The target was a DUF6894 domain-containing protein from Rhizobium, possibly a single domain of it. Its binding site spanned several strands, an acidic loop and a helix bearing both charged and hydrophobic side chains.

Target sequence: MARFFFHIRRNGVLEMDTEGVEFSNHEAAHADAVRFVRELLAERIMSDGTIDEECVQVASETGDLLSEVECGSLVRLTCASYRT

Starting antibody Fv: VH: QVQLPESGPRLVKPSETLSLTCSVSGESVSSRLIVWTWIRQHPGKGLEWIGNIFGSGSATYSPSLKTRLTISIDTSKNQFYLRLNSATAADTAVYYCARRYRHPLVRPGIVRGLDVWGQGTTVTVSS VL: DIVMTQSPLSLPVTPGEPASISCRSSQSLVDSEGYTYLDWYLQKPGQSPQLLIYLASNRASGVPDRFSGSGSGTYFTLKISRVEAEDVGVYYCMQTLQRPRTFGQGTKVEIK

Modelled complex:
């Protein structure tokens, strides 16, 4: 088990996670970060409908950046209507 | 509205396990946006942070309680739990569950602090 | 552990007058990005605590603007510009920079 920190970069500002969450390894932490970002996107859609350039940084306890989850990378906009 | 009623036995004998339930309504206990929290208040004294649990089921404990403490989650019942083994008179307190958002600014009106609290449940540890 | 120390521990007030509560931390509550991890809570008689101020100076939703928080580093102040009878209770500061999260010992505000 190790502790991982999910910092949010939003509109050029980095908001630090001061608690961290324990996972068995970085792969498990990253998978949870993807779920976290999906919930962030859902909240943005329900509020103002804007998807800003937000990025969740998965960091180690020593502050090393291990991976990032970009909000835009989890959204696929598909126009389902065909030309009428 | 989110509500967090606490429940459990009001009297616990020394050396037994103190067990409490926080029933969550108005929000999913498995939300990754939320940190679920236990706080206690000793008689005539202030507040003490006990620990947190995340929607993932990962828990964080106060170091002074860590060896006796388990916090867990049950997504099917939408509840989270406090178990404190080997209870002593020093564990007599009012116990609160509370929540905070993991990060503010997800949407208007979301704040960083413990913004929803249960009503509290008194637990007495005595013979 | 970060020790939080409140002053005064008891504060008799007259309605309509200002009140001020201080909180001191044993180490800085500012992170590398400049955020200050200090909350204020009010526990009215017979009630659960309620959030007043987060990140040192931001009022929580529904908190009247007569409440304001300020401070940096290790010294913090909660001010009530004009105390009302409903403001009685125990005020707690709490640091959220490090685990364990820790509270001040509380300031009891009561009408004199």
């Amino acid at each position: 088990m190790a502790r991982f920190f999910f910092h949010i970069r939003r509109n050029g500002v980095l908001e630090m996670d001061t608690e961290g969450v324990e996972f068995s390894n970085h792969e498990a932490a990253h998978a949870d970060a993807v779920r976290f970002v999906r919930e962030l996107l859902a909240e943005r859609i329900m509020s103002d409908g804007t998807i800003d350039e937000e990025c969740v940084q998965v960091a180690s306890e020593t502050g090393d950046l291990l991976s990032e989850v970009e909000c835009g990378s989890l959204v696929r906009l598909t126009c389902a209507s065909y030309r009428t | 509205q989110v509500q967090l009623p606490e429940s459990g036995p009001r009297l616990v004998k020394p050396s037994e396990t103190l067990s409490l339930t926080c029933s969550v309504s108005g929000e999913s206990v498995s939300s990754r946006l939320i940190v679920w929290t236990w706080i206690r208040q000793h008689p005539g004294k202030g507040l003490e942070w006990i620990g947190n649990i995340f929607g993932s089921g990962s828990a964080t404990y106060s170091p002074s309680l860590k060896t006796r403490l388990t916090i867990s989650i049950d997504t099917s019942k939408n509840q989270f739990y406090l178990r404190l083994n080997s209870a002593t008179a020093a564990d007599t307190a009012v116990y609160y569950c509370a929540r905070r958002y993991r990060h503010p600014l997800v949407r208007p009106g979301i704040v960083r602090g413990l913004d929803v609290w249960g009503q509290g449940t008194t637990v007495t540890v005595s013979s | 552990d970060i020790v939080m120390t409140q002053s005064p521990l008891s504060l008799p007030v007259t309605p309509g007058e200002p009140a001020s509560i201080s909180c001191r931390s044993s180490q800085s509550l500012v992170d590398s990005e400049g955020y200050t991890y200090l909350d204020w809570y009010l526990q009215k008689p017979g009630q659960s605590p309620q959030l007043l101020i987060y990140l040192a100076s931001n009022r929580a939703s529904g908190v009247p603007d007569r409440f304001s928080g300020s401070g940096s580093g290790t010294y913090f102040t909660l001010k009530i510009s004009r105390v009302e009878a409903e403001d009685v209770g125990v005020y707690y500061c709490m640091q959220t920079l490090q685990r364990p999260r820790t509270f001040g010992q509380g300031t009891k505000v009561e009408i004199k």

All structures and binding effects described here were predicted by computer, not measured. Antibody residues carry H: (heavy) or L: (light), target residues have no prefix, and numbering is sequential along each chain. Each round modified the parent sequence, the best design up to that point.

In round 1, H:p.Phe54Leu/L:p.Leu97Ile/L:p.Arg99Asn was predicted to diminish binding. H:Phe54 had rested against Glu19 and Val21, whereas leucine reached only Val21. L:Asn99 removed a like-charge pairing with Arg3 but also the packing there, and L:97 still only grazed Thr18. Lost packing may have outweighed the electrostatic relief.

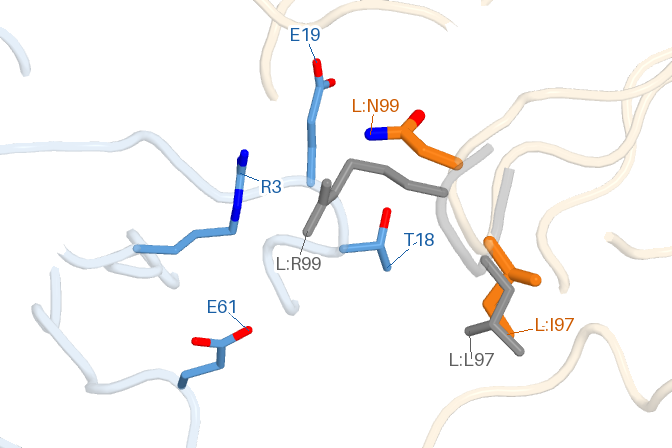
L:p.Leu97Ile/L:p.Arg99Asn near Arg3, Thr18 and Glu19, with old side chains gray, new ones orange and target residues blue. Each close-up shows one of several predicted models, with close polar atoms joined by dashes; the text goes by what most predictions agree on, which may be fewer bonds.

Round 2 introduced H:p.Ser58Asp/H:p.His103Ile/H:p.Leu105Gln, and the predicted effect was negative. H:Ile103 kept contact with Ile8 and Phe36, but its nonpolar side chain could not replace histidine's hydrogen bond to the Phe6 backbone. H:Asp58 gained a salt bridge to Arg3 while sitting near the like-charged Glu22, and H:Gln105 met Glu15.

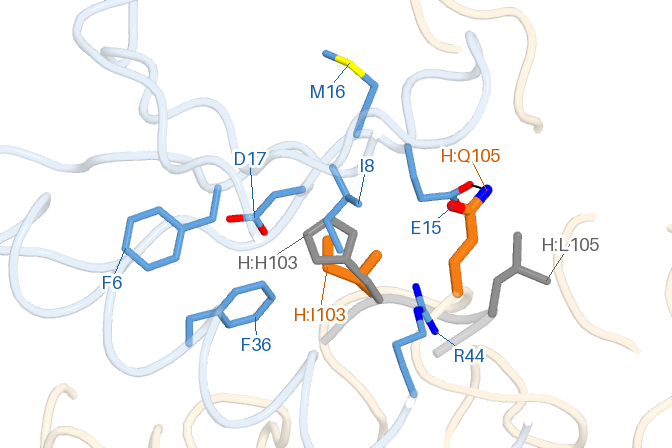
H:p.His103Ile/H:p.Leu105Gln beside Phe6, Ile8, Glu15 and Phe36.

The round 3 variant, H:p.Ser58Asn/H:p.Thr60Trp/H:p.Leu105Gln, was predicted to bind far worse. It could not be placed reliably on the target. H:Ser58 and H:Thr60 had hydrogen-bonded to the Glu22 backbone and Arg3, respectively, and larger side chains may have fitted poorly.

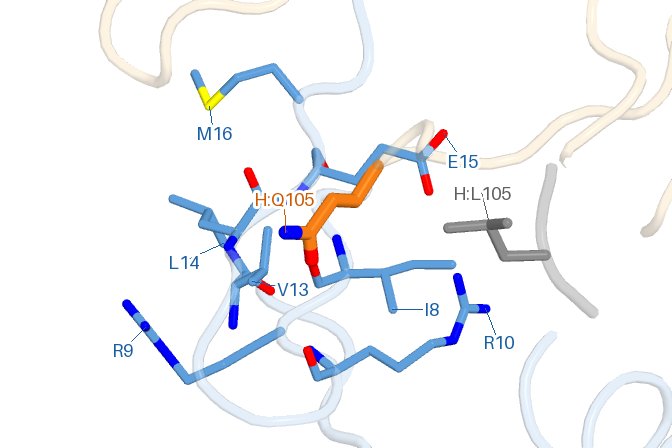
H:p.Leu105Gln overlaid on the parent's pose near Arg10, Val13 and Glu15.

In round 4, H:p.Val106Leu/H:p.Ile110Gly/H:p.Arg112Ser was predicted to boost binding. H:Val106 had touched Leu40; leucine instead lay against Ile8, Arg10, Val13 and Glu15, its backbone hydrogen-bonding to Glu15 and Arg44. H:112 lost its salt bridge to Glu15. H:110 made no lasting contact either way, though a flexible glycine may have let CDR-H3 resettle. This became the parent sequence.

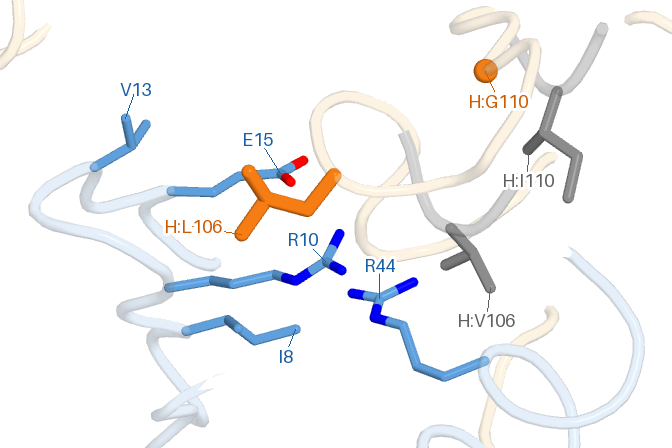
H:p.Val106Leu/H:p.Ile110Gly near Ile8, Glu15 and Arg44, with the old binder overlaid on the new pose.

Round 5, H:p.Arg32Lys/H:p.Phe54Leu, was predicted to be roughly neutral, so the parent sequence stayed. Lysine preserved the positive charge, the salt bridge to Asp32 and the packing against Arg35 and Phe36. H:Leu54 kept Glu19 but lost Val21, suggesting that the aromatic ring was dispensable in this setting.

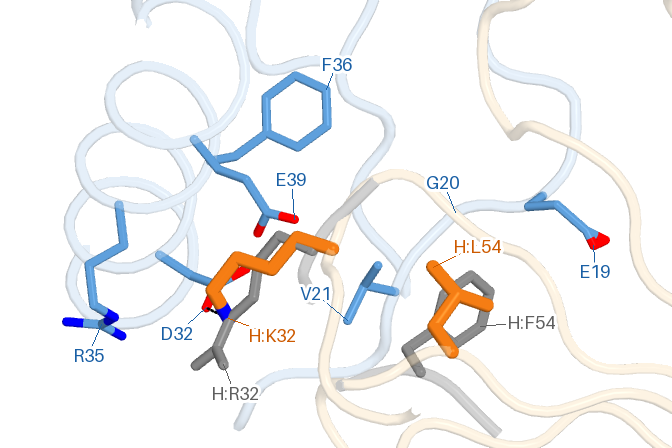
H:p.Arg32Lys/H:p.Phe54Leu with Glu19, Val21, Asp32 and Phe36.

For H:p.Ser58Pro/H:p.Arg102Met/L:p.Ser32Thr, in round 6, the predicted effect was strongly negative. No dependable complex emerged. Methionine could not supply the salt bridge H:Arg102 had made to Asp17, and proline may have distorted CDR-H2 beside Glu22. L:Ser32 had only brushed Met16.

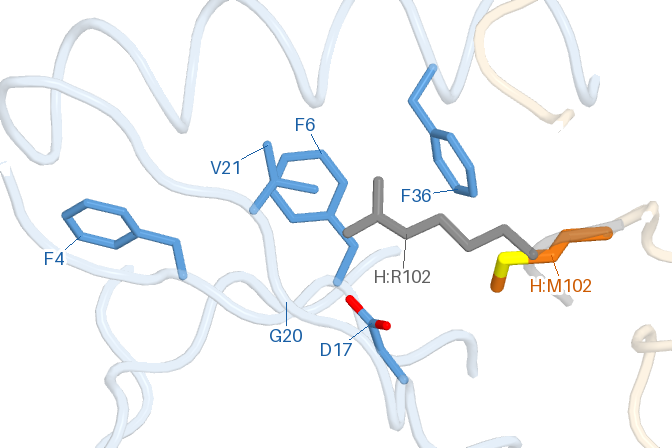
H:p.Arg102Met overlaid on the parent's pose near Phe6, Asp17 and Phe36.

Round 7 brought H:p.Arg32Met/L:p.Leu97His, which was predicted to be deleterious. Methionine still lay along the helix but lost the salt bridge to Asp32, and H:Arg102 switched to that acid from Asp17. L:97 remained marginal to Thr18. Together with the tolerated lysine, this suggested that positive charge mattered at H:32.

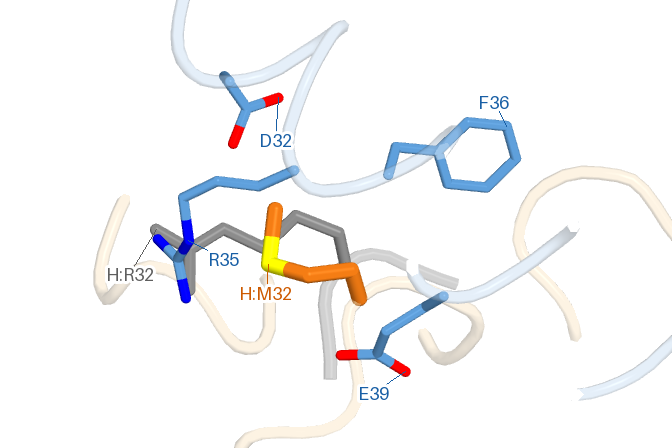
H:p.Arg32Met against Asp32, Arg35, Phe36 and Glu39.

With H:p.Pro104Trp/H:p.Ser112Arg, the round 8 design was predicted to bind better. Proline had scarcely reached Glu15, while tryptophan packed against it and added a backbone hydrogen bond, plausibly using the amide hydrogen that proline lacks. The restored H:Arg112 bonded to Thr18, and H:Leu105 gained contact with Arg10 and Val13. Both substitutions were carried forward.

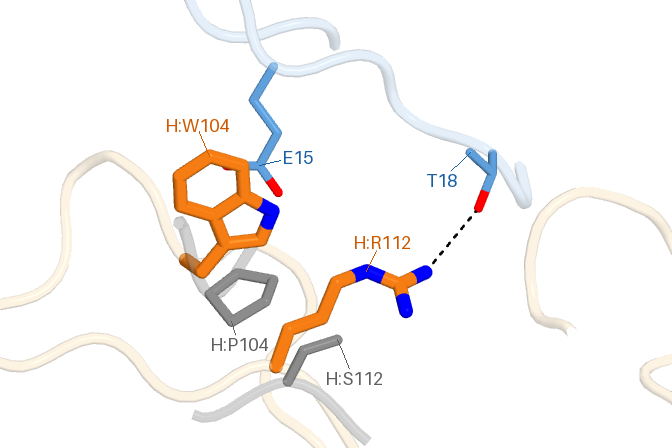
H:p.Pro104Trp/H:p.Ser112Arg beside Glu15 and Thr18.

In round 9, H:p.Phe54Val/H:p.Arg102Trp/H:p.His103Asn was predicted to diminish binding sharply. The modelled placement was too uncertain to interpret. In the parent, H:Arg102 and H:His103 had both engaged Phe6 and Phe36, and H:Phe54 had covered Val21, so reshaping all three may have spoiled the fit.

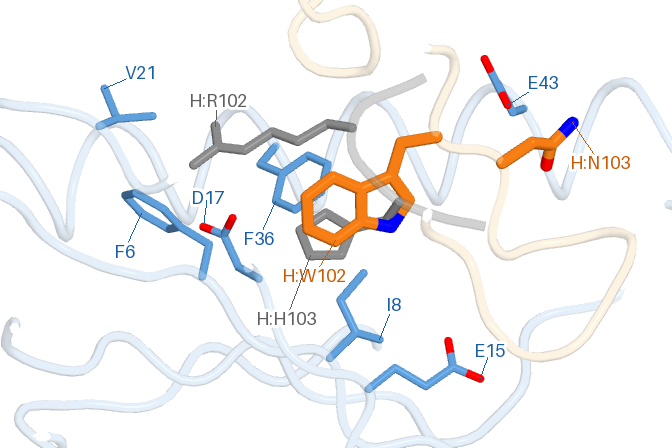
H:p.Arg102Trp/H:p.His103Asn with Phe6, Ile8, Glu15 and Phe36.

Round 10, H:p.Leu106Val/H:p.Arg107Leu/L:p.Arg99Thr, was predicted to be beneficial. Valine kept Ile8, Leu40 and Glu54, exchanged Arg10 for Phe36, and made a backbone hydrogen bond to Arg44. Removing the arginines cost salt bridges from H:107 to Glu43 and L:99 to Glu61, but took a positive charge away from Arg3. That relief or the hydrophobic repacking may have helped, and all three substitutions entered the parent sequence.

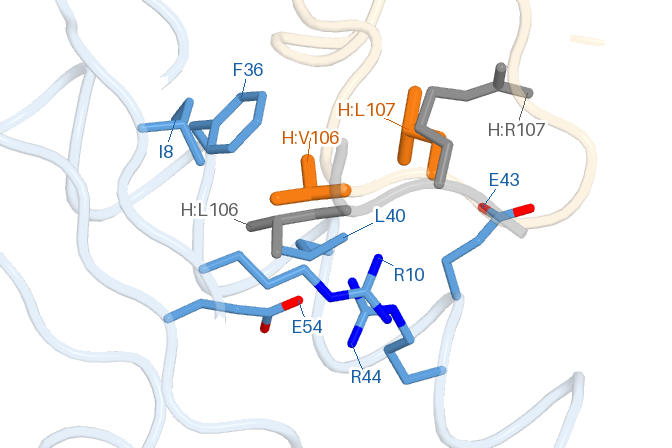
H:p.Leu106Val/H:p.Arg107Leu among Ile8, Phe36, Leu40, Glu43 and Arg44.

The predicted effect of H:p.Asn52Leu/H:p.Arg102Phe/H:p.Leu105Phe in round 11 was strongly negative. No trustworthy pose was found. The nonpolar replacements could not maintain H:Asn52's hydrogen bond to Glu19 or H:Arg102's salt bridge to Asp32, and phenylalanine may have crowded the strand surface where H:Leu105 had nestled.

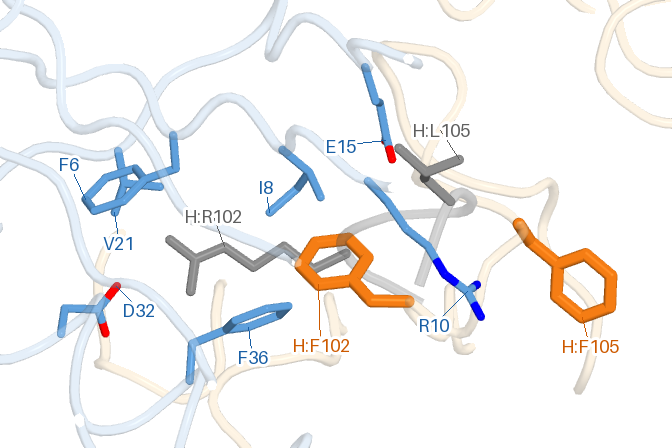
H:p.Arg102Phe/H:p.Leu105Phe overlaid on the parent's pose near Ile8, Arg10 and Asp32.

In round 12, H:p.Arg32Val/H:p.Ser58Lys/H:p.Arg100Ile was predicted to be highly deleterious. Its binding geometry remained unresolved. A likely cause was the removal of two arginines that had paired with acids, H:Arg32 with Asp32 and H:Arg100 with Glu19, though lysine at H:58 could also have contributed.

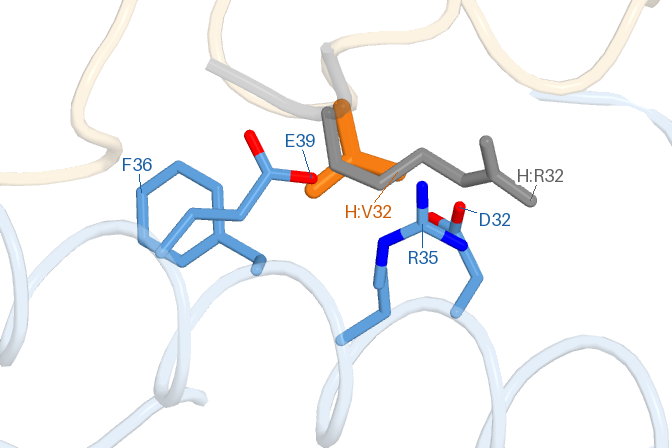
H:p.Arg32Val overlaid on the parent's pose beside Asp32, Arg35 and Glu39.

The round 13 variant, H:p.Asn52Tyr/H:p.Phe54Leu/H:p.Arg100His, was predicted to bind much worse. All three positions had contacted Glu19. Tyrosine now hydrogen-bonded to its backbone, leucine touched only Val21, and histidine offered packing in place of a salt bridge. The carboxylate was probably left with poorer polar partners.

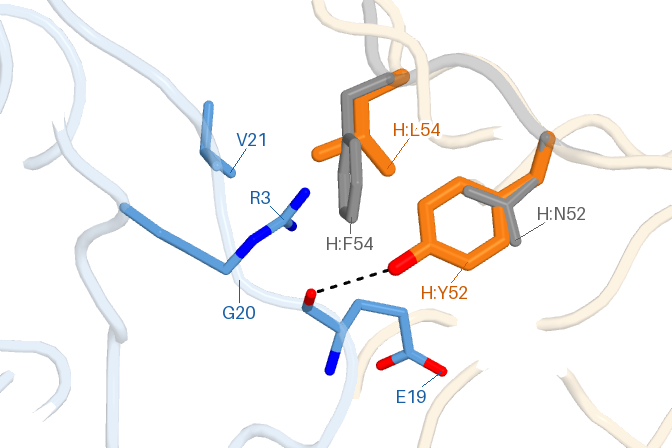
H:p.Asn52Tyr/H:p.Phe54Leu around Glu19 and Val21.

Round 14 combined H:p.Leu33Tyr/H:p.His103Asn and was predicted to diminish binding greatly. Tyrosine lost leucine's contact with Leu40, and nearby H:Ser31 lost its hydrogen bond to Glu39. Asparagine retained the bond to the Phe6 backbone but no longer packed against Phe6 or Phe36, hinting that histidine's ring mattered alongside its polarity.

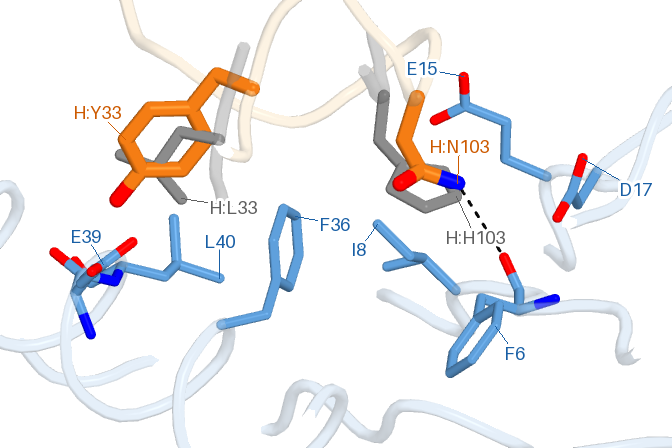
H:p.Leu33Tyr/H:p.His103Asn near Phe6, Phe36, Glu39 and Leu40.

For round 15, H:p.Phe54Lys/H:p.Arg100Lys/L:p.Asp31Phe, the predicted effect was large and negative. H:Lys100 preserved the salt bridge to Glu19, and L:Phe31 added packing against Met16. However, H:Lys54 put positive charge beside Arg3, a plausible penalty, and H:Arg102 lost its pairing with Asp32.

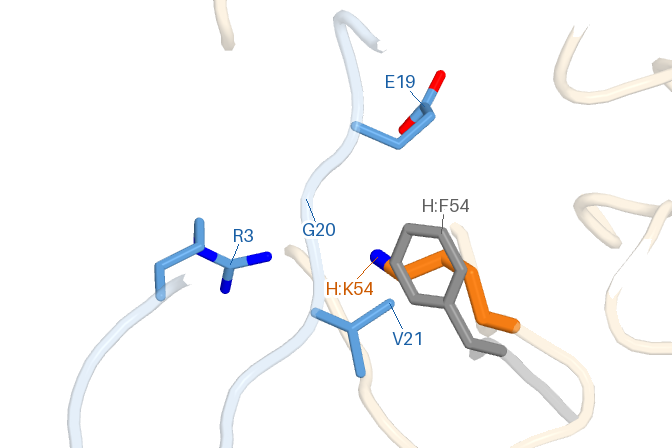
H:p.Phe54Lys beside Arg3, Glu19 and Val21.

In round 16, H:p.Leu33Tyr/H:p.Arg102Thr/L:p.Ser32Lys was predicted to be severely deleterious. With no reliable pose, the new contacts were unknown. Threonine could not reproduce H:Arg102's salt bridge to Asp32, and tyrosine may again have suited the helix less well than leucine.

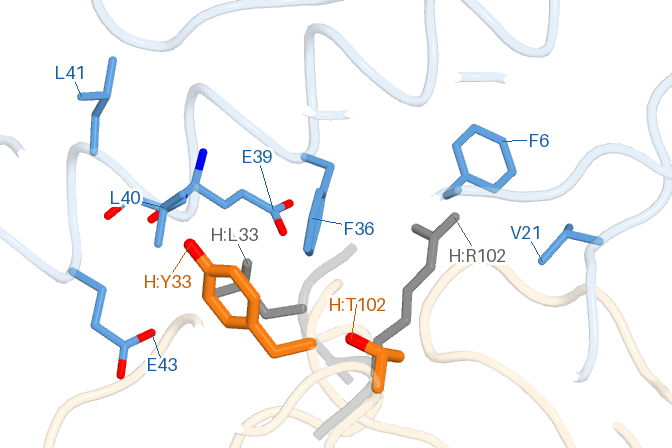
H:p.Leu33Tyr/H:p.Arg102Thr with Phe6, Phe36, Glu39 and Leu40.

The best design overall came from round 10 and was predicted to bind far better than the start. Because H:106 and H:112 had reverted, its net change was H:p.Pro104Trp/H:p.Arg107Leu/H:p.Ile110Gly/L:p.Arg99Thr.

Final sequence: VH: QVQLPESGPRLVKPSETLSLTCSVSGESVSSRLIVWTWIRQHPGKGLEWIGNIFGSGSATYSPSLKTRLTISIDTSKNQFYLRLNSATAADTAVYYCARRYRHWLVLPGGVRGLDVWGQGTTVTVSS VL: DIVMTQSPLSLPVTPGEPASISCRSSQSLVDSEGYTYLDWYLQKPGQSPQLLIYLASNRASGVPDRFSGSGSGTYFTLKISRVEAEDVGVYYCMQTLQTPRTFGQGTKVEIK

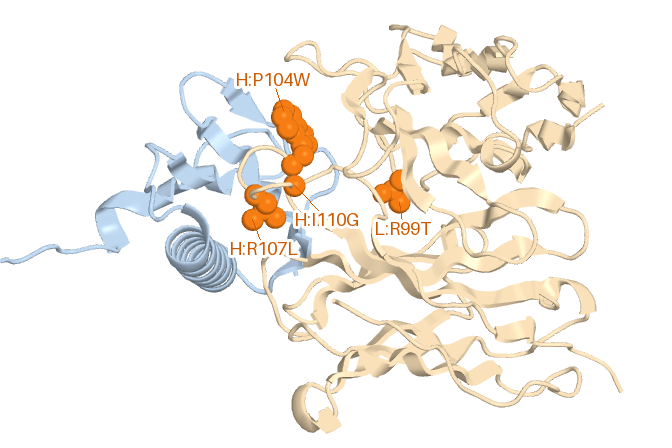
The final complex, with the target pale blue, the binder pale orange and side chains differing from the start as orange spheres.

Since substitutions always came in groups, the preferences at single positions remained inferences. The predictions favored a CDR-H3 that combined hydrophobic packing with backbone hydrogen bonds: a polar ring at H:103 against Phe6 and Phe36, tryptophan rather than proline at H:104 beside Glu15, and aliphatic side chains at H:105 and H:106 around Ile8. They also favored leucine at H:33, a hydrophobic residue at H:54 and a small serine at H:58. The target's acids were best met by positive charges at H:32 and H:102 for Asp32, and by H:Asn52, H:Arg100 and L:Arg101 for Glu19. The changes to avoid, by these predictions, were stripping those acids of their partners, above all by replacing H:Arg102, putting tyrosine at H:33, and bringing positive charge close to Arg3.